A Minibinder for a Thermoprotei Transposase

The target is a transposase from Thermoprotei, possibly a single domain of it: MSKVRIIDGYRRILAVQREYVEELKEYNNLVKKFGFYLKPTHVVSVKGKKYIYHGRYWWKITYVREHGKTKVKWKYVGKDVPRGLPQPPRNPLKGLNYMREGNDVILNLDSFSKFKHIFYGLKLVIKE

The starting design is a helical minibinder of 82 residues: QTAEERAEASQRAENRLKRIRSILEDMLKNGNLDQEKIPFLYMEYSEIVDDLKELGSISEEQKKLISEIEDLFVELLDRIFQ

Predicted complex (target, then binder):
């Protein structure tokens, strides 16, 4: 599987999604009242390596009392909007998945092809 | 929660970890690197580890199993992204 390293790609991803992140923040202030939270990414972090998946990751937030303390528990509930909640702002990066190394990102060529427009002007290193 | 209830919950968590290990091993052996499954498996794995931590102890066997699972995740993800 051919891969592409994009120099400074992570900084570009942050810049591209800035407006969406602000819209999502307002949306989440609303849906938290119903015990839900929408995360735009999921991060797999193992043995010092980070892999980032952009999408829709719905969580249910519950408060559990143990030994006089209140603990917050997060339970993943799916990719679909919970019933009764308004539609979220559209994630412009849905389906973008990559390994992050500092400010660089590494992703397969098929995923790069779908998102190459956001990386316009950046240095690319093609592997394989 | 009694000591017996904690031991049963710990064994259930361990059995769930063994299932995840088996799934990851099969993905590696078959070469079928299903990117959509990996973040879901990692979410389930993370939940189980958190449950074990809340039970107050993680056995040496469970620590070895956790390390094996993390090595499998690294191997899968390296094949996909590196």

The site lies mostly on the target's strands. It offers aromatic and greasy side chains, including Val44, Val46, Tyr51, Tyr53, Tyr57, Trp59 and Tyr76, alongside His42 and the positively charged Lys47, Lys49 and Lys73. The binder meets it with its second and third helices. Every structure and binding outcome here comes from computer prediction, and none is measured.

1. Q: Where does the L77V candidate land relative to the starting design? A: Below it in predicted binding. Binder Leu77, on the third helix, rests against target Tyr51, whereas the valine version finds no reliable placement. Valine is shorter and less suited to helices, so it may fail to reach the ring.

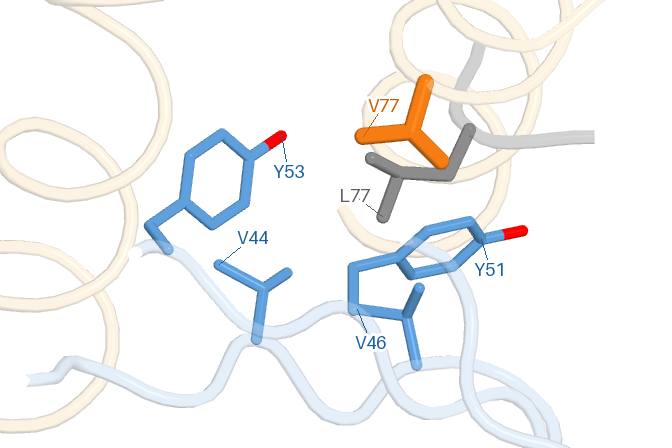
L77V near target Val44, Val46, Tyr51 and Tyr53, with the old side chain gray, the new one orange and target residues blue. In every panel, a dashed line is a polar contact in that particular model; the text goes by what most predictions agree on, which may be fewer bonds.

2. Q: Does D71W/F73I/V74L weaken or strengthen the binder's grip? A: It is predicted to weaken it greatly. On the third helix, Asp71 forms a salt bridge with target Lys47, Phe73 covers target Val46, and Val74 touches both. The candidate has no trustworthy pose. Lost charge pairing or altered packing could be responsible, but we cannot separate them.

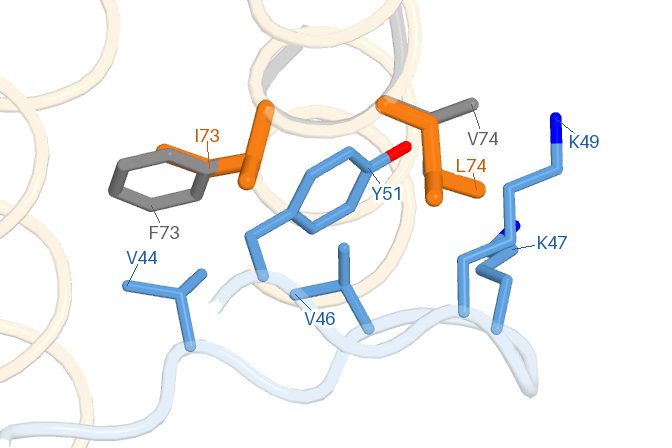
V74L and F73I, laid onto the earlier pose, near target Val46, Lys47 and Lys49.

3. Q: Could L77K weaken the interaction? A: Yes, the predicted loss is large. Leucine's contact with target Tyr51 gives way to an uncertain pose. Lysine has length but ends in a charge, so both substitutions here suggest a need for nonpolar bulk.

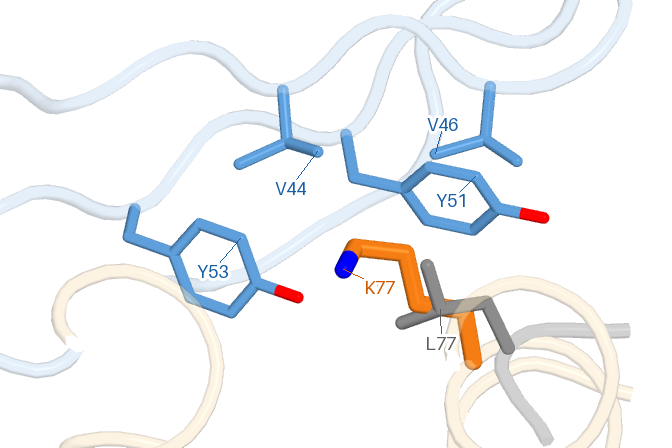
L77K near target Val44, Val46, Tyr51 and Tyr53.

4. Q: Where does S67N land relative to the running best? A: Above it, by prediction. Ser67, on the third helix, only grazes target Lys47, while asparagine forms a hydrogen bond with it, plausibly because the amide reaches farther. Binder Phe81 also gains contact with target Tyr53. S67N is carried forward.

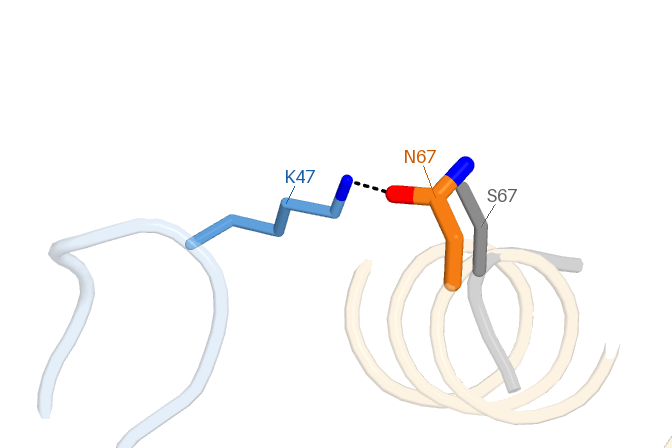
S67N beside target Lys47.

5. Q: Does I38P/F40A/R79Q loosen or tighten the grip? A: It is expected to loosen it severely. In the running best, Ile38 brushes target Tyr53, Phe40 lies against target Tyr76, and Arg79 skims target Lys3. No dependable pose remains. Proline may disturb the second helix and alanine gives up a ring, though neither is tested alone.

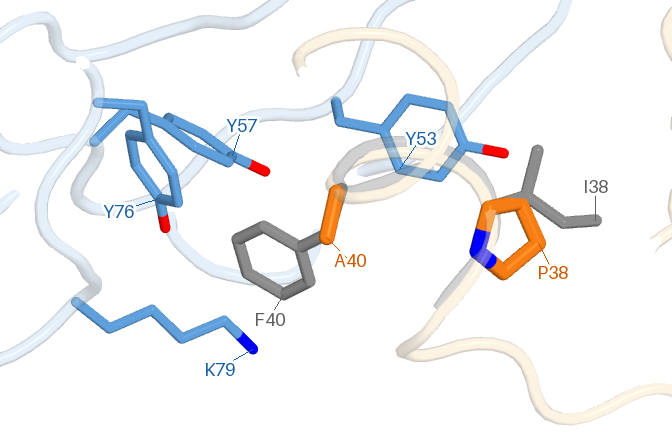
F40A and I38P, laid onto the earlier pose, near target Tyr53, Tyr57 and Tyr76.

6. Q: Could F81N weaken the interaction? A: Yes, it likely does. Phe81, at the end of the third helix, nestles among target Tyr51, Tyr53, Asn97, Tyr98 and Met99. Asparagine trades these for a backbone hydrogen bond with target Asn108, and binder Gln82 leaves Met99. That bond, and a new one between binder Pro39 and target His42, apparently cannot repay the lost packing.

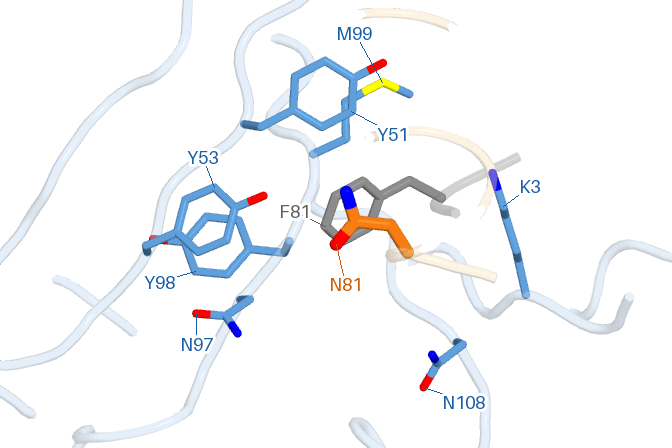
F81N near target Tyr51, Tyr53, Tyr98, Met99 and Asn108.

7. Q: How does R79L compare with the running best? A: Its predicted binding is weaker. Arg79, on the third helix, hardly reaches target Lys3, and leucine makes no lasting target contact. So small a contact change does not explain the decline.

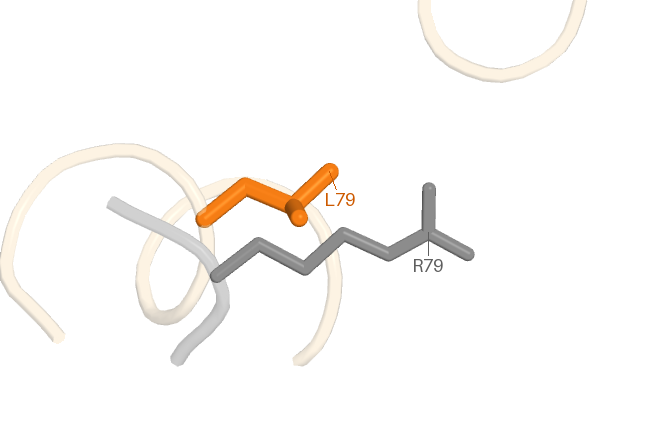
R79L, with no target residue close enough to be drawn.

8. Q: Does Y42H weaken or strengthen the grip? A: It strengthens the predicted grip. Tyr42, on the second helix, lies against target Val44 and Val46 and hydrogen-bonds to the backbone of target Ser45. Histidine keeps Val44 and bonds instead to the target's own His42. Binder Gln35 gains a hydrogen bond to target Tyr53 and binder Pro39 settles against target His42, although binder Glu36 loses a salt bridge to target Lys79. The smaller polar ring may seat the helix better. Y42H joins the running best.

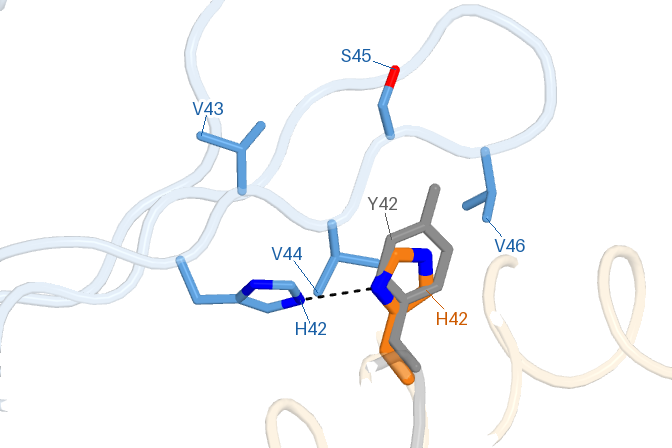
Y42H near target His42, Val44, Ser45 and Val46.

9. Q: Could P39Q/F73I/Q82W weaken the interaction? A: Yes, that is the prediction. Gln39 keeps proline's contacts with target His42 and Tyr53 and adds a hydrogen bond to target Tyr57. However, Ile73 largely loses phenylalanine's hold on target Val46. At the binder's tip, Trp82 exchanges a hydrogen bond to target Glu101 for contact with target Ile106, while binder Phe81 loses target Met99. New contacts need not add up to a gain.

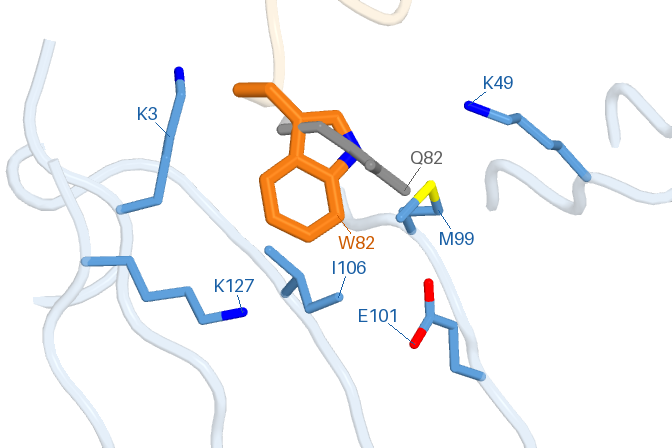
Q82W near target Met99, Glu101 and Ile106.

10. Q: Where does I38W land relative to the running best? A: Far below it in predicted binding. Ile38, on the second helix, has only a glancing contact with target Tyr53, and tryptophan leaves the placement unresolved. The large ring may not fit, since a light contact need not mean spare room.

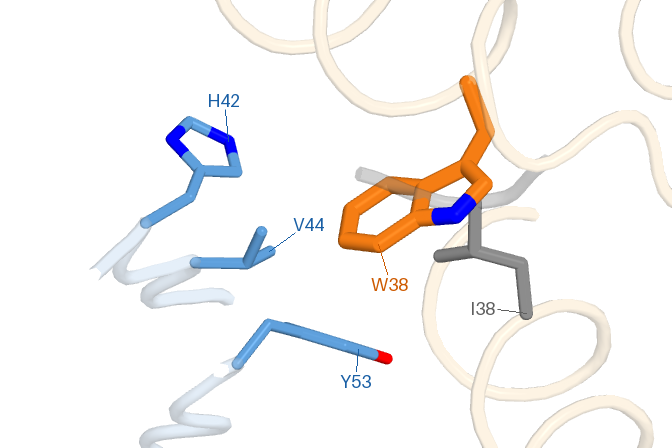
I38W near target His42, Val44 and Tyr53.

11. Q: What does M43Y/D78W/F81E do to the grip? A: It is computed to weaken it sharply. Binder Met43 lies against target His42, Tyr57 and Tyr76, Asp78 bonds to target Lys49 and Tyr51, and Phe81 occupies its largely aromatic patch. With all three replaced, no credible pose emerges. Putting a charge in that patch and removing one beside Lys49 both look costly, but their shares are unknown.

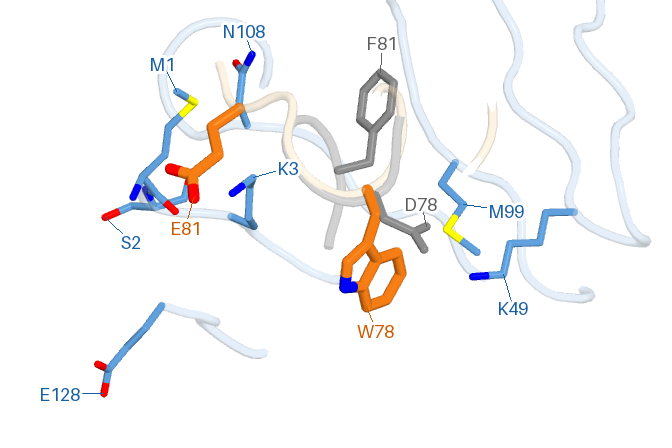
F81E and D78W, laid onto the earlier pose, near target Lys3, Lys49, Met99 and Asn108.

12. Q: Could P39G/M43F/D78E weaken the interaction? A: Yes, it likely weakens it a great deal. Glycine retains little of Pro39's packing against target His42 and Tyr53. Phe43 keeps methionine's partners and adds target Trp59. Glu78 preserves the salt bridge to target Lys49 but drops the hydrogen bond to target Tyr51, and binder Leu77 leaves target Val44. The lost packing may matter, though no single substitution can be blamed.

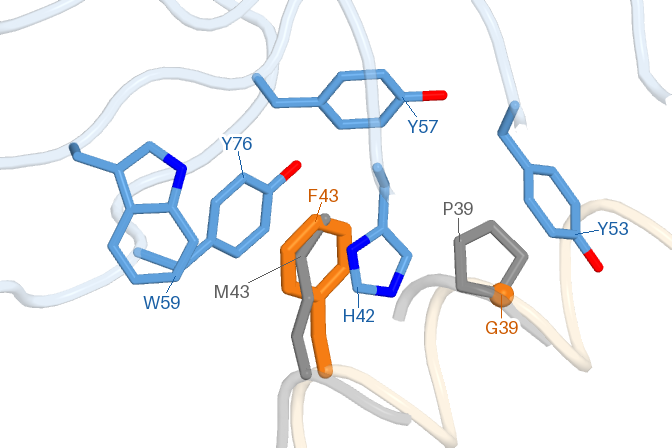
M43F and P39G near target His42, Tyr53, Tyr57, Trp59 and Tyr76.

13. Q: Where does N15D/E44A/V74A land relative to the running best? A: Above it in predicted binding. Binder positions 15 and 44, on the first and second helices, have no stable target contact before or after. Ala74 touches target Val46 and Lys47 as valine does. Binder His42 now also packs against target His42, while binder Glu70 and Phe73 lose contact with target Lys47 and Val46, respectively. Alanine favors helices and may ease the fit, but the contacts do not settle the cause. All three substitutions are carried forward.

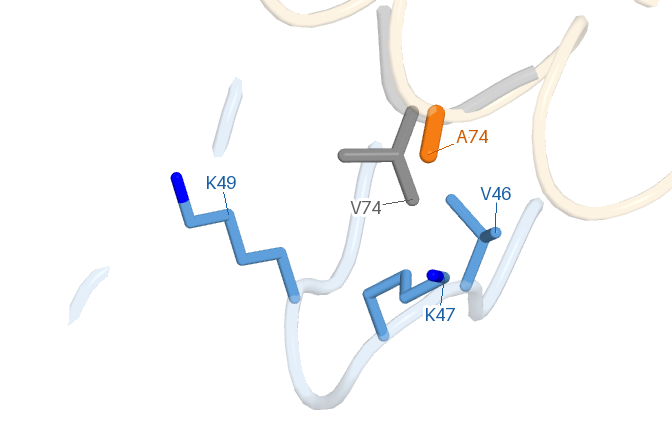
V74A near target Val46, Lys47 and Lys49.

14. Q: Does M43F/K64R/L65I weaken or strengthen the grip? A: It weakens it, according to the model. Phe43 touches the same target residues as methionine: His42, Tyr57, Trp59 and Tyr76. Binder positions 64 and 65, on the third helix, stay out of steady contact. Binder Pro39 loses target His42, hinting that the second helix shifts.

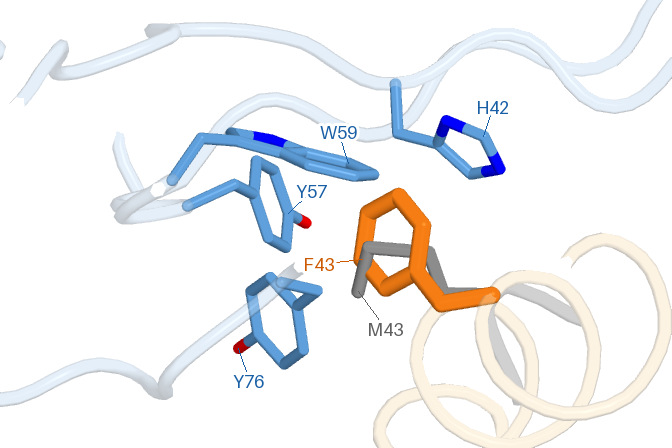
M43F near target His42, Tyr57, Trp59 and Tyr76.

15. Q: Could M43F alone weaken the interaction? A: Yes, it likely does, so it could account for the previous result. Position 43 again keeps its partners, but binder Pro39 and His42 both stop packing against target His42, despite a new hydrogen bond from binder Glu36 to target Asn97. Flexible methionine probably adapts to this cluster of rings, whereas rigid phenylalanine displaces its neighbors.

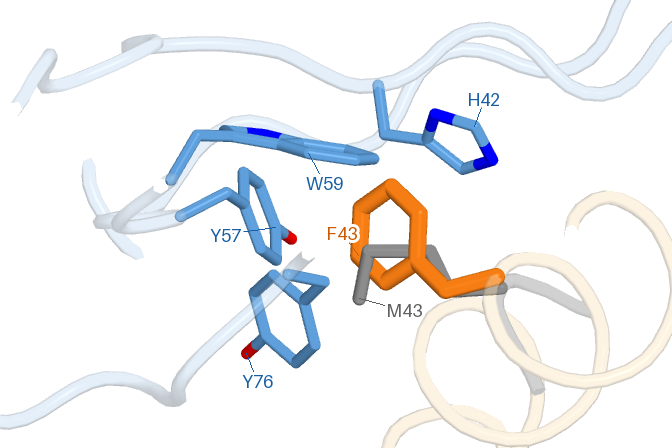
M43F alone, among target His42, Tyr57, Trp59 and Tyr76.

16. Q: Where does L33W/F81W/Q82Y land relative to the running best? A: Its predicted binding falls far below. Binder position 33, in a loop, has no steady target contact either way. Trp81 keeps target Tyr51, Asn97 and Tyr98 but swaps Tyr53 and Met99 for Leu107. Tyr82 stays on Met99 and adds a hydrogen bond to target Glu101. Tryptophan may be too large at 81, though the combination leaves that uncertain.

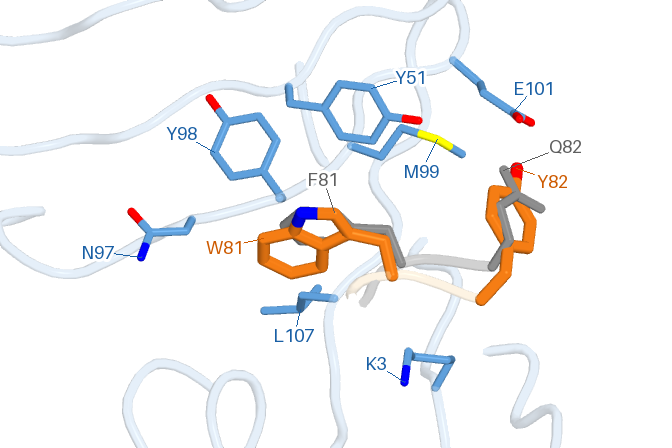
F81W and Q82Y near target Tyr51, Tyr98, Met99, Glu101 and Leu107.

17. Q: Does F81S loosen or tighten the grip? A: It loosens the predicted grip drastically. Serine abandons the patch around target Tyr51 and Tyr98 and merely brushes target Met1, Lys3 and Asn108, while binder Gln82 loses target Met99. As with asparagine, a small polar side chain seems unable to replace the ring.

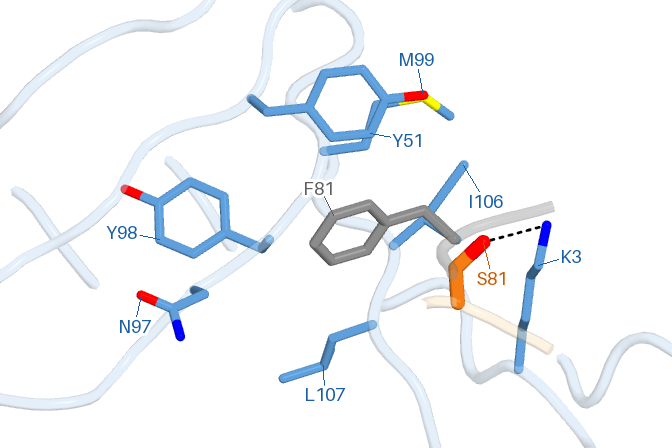
F81S near target Tyr51, Asn97, Tyr98 and Met99.

18. Q: Could H42M weaken the interaction? A: Yes, and the expected loss is large. Methionine keeps target Val44 but loses histidine's hydrogen bond and packing with target His42. Binder Ala74 and Leu77 also lose contacts along the target's Val44 to Lys47 stretch, although binder Phe73 regains Val46. Since histidine also outdoes tyrosine, a compact ring able to bond with target His42 appears to be what counts.

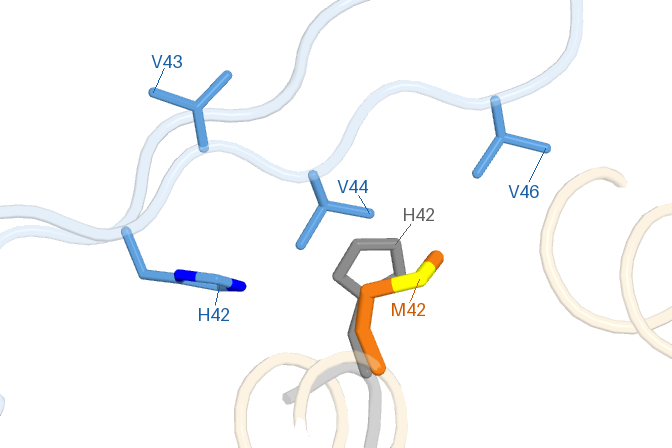
H42M near target His42, Val44 and Val46.

19. Q: Where does A74R land relative to the running best? A: Below it, by prediction. Ala74 sits against target Val46 and Lys47. Arginine gives up Val46, hydrogen-bonds to the Lys47 backbone and lies along Lys47 and Lys49. Its positive charge ends up near that of Lys49, and the repulsion may outweigh the new bond.

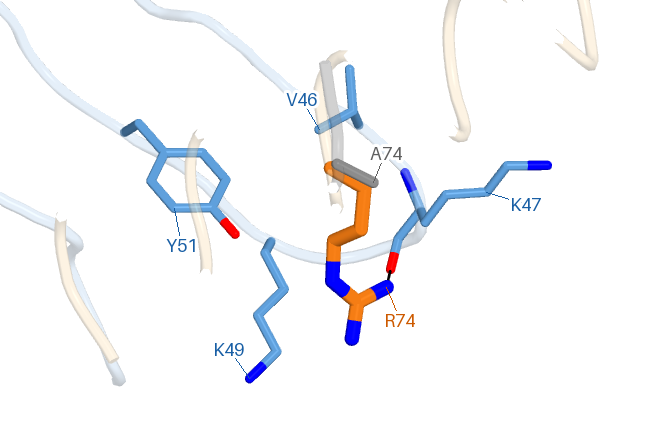
A74R near target Val46, Lys47, Lys49 and Tyr51.

The overall best is candidate 13, which carries N15D/Y42H/E44A/S67N/V74A. It is predicted to bind far better than the starting design, with a confidently modelled interface. Its sequence is: QTAEERAEASQRAEDRLKRIRSILEDMLKNGNLDQEKIPFLHMAYSEIVDDLKELGSISEEQKKLINEIEDLFAELLDRIFQ

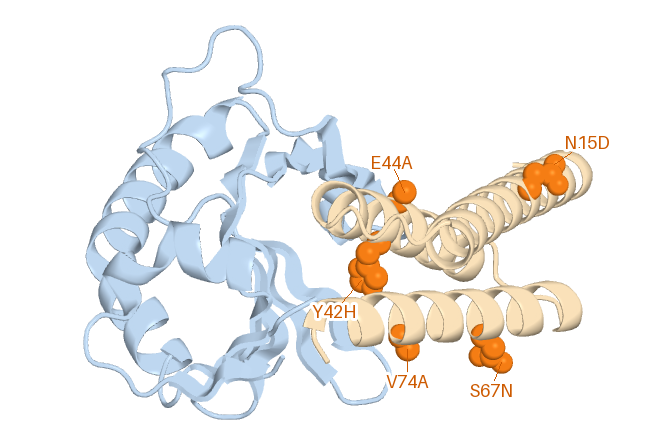
The final complex, with the target pale blue, the binder pale orange and the side chains that differ from the start as orange spheres.

What does this target want from a binder? On the second helix, the predictions favor histidine at 42, bonded to target His42, and flexible methionine at 43, among target Tyr57, Trp59 and Tyr76. Binder Ile38 and Pro39 support them against target Tyr53. On the third helix, they favor leucine at 77, against target Val44, Tyr51 and Tyr53, and phenylalanine at 81, reaching from those tyrosines to Met99.

Around this packing, the best model pairs binder Glu47, Glu54, Asp71 and Asp78 with target Lys75, Lys73, Lys47 and Lys49, respectively, although none of these acids is tested alone. Asparagine is favored at 67, even though its hydrogen bond is not among the final contacts. Alanine suits 74, with the caveat that it arrives with other substitutions.

The predictions argue against small polar residues at 81, valine or lysine at 77, tryptophan at 38, methionine at 42, phenylalanine at 43, leucine at 79, and a positive charge at 74 beside the target's lysines.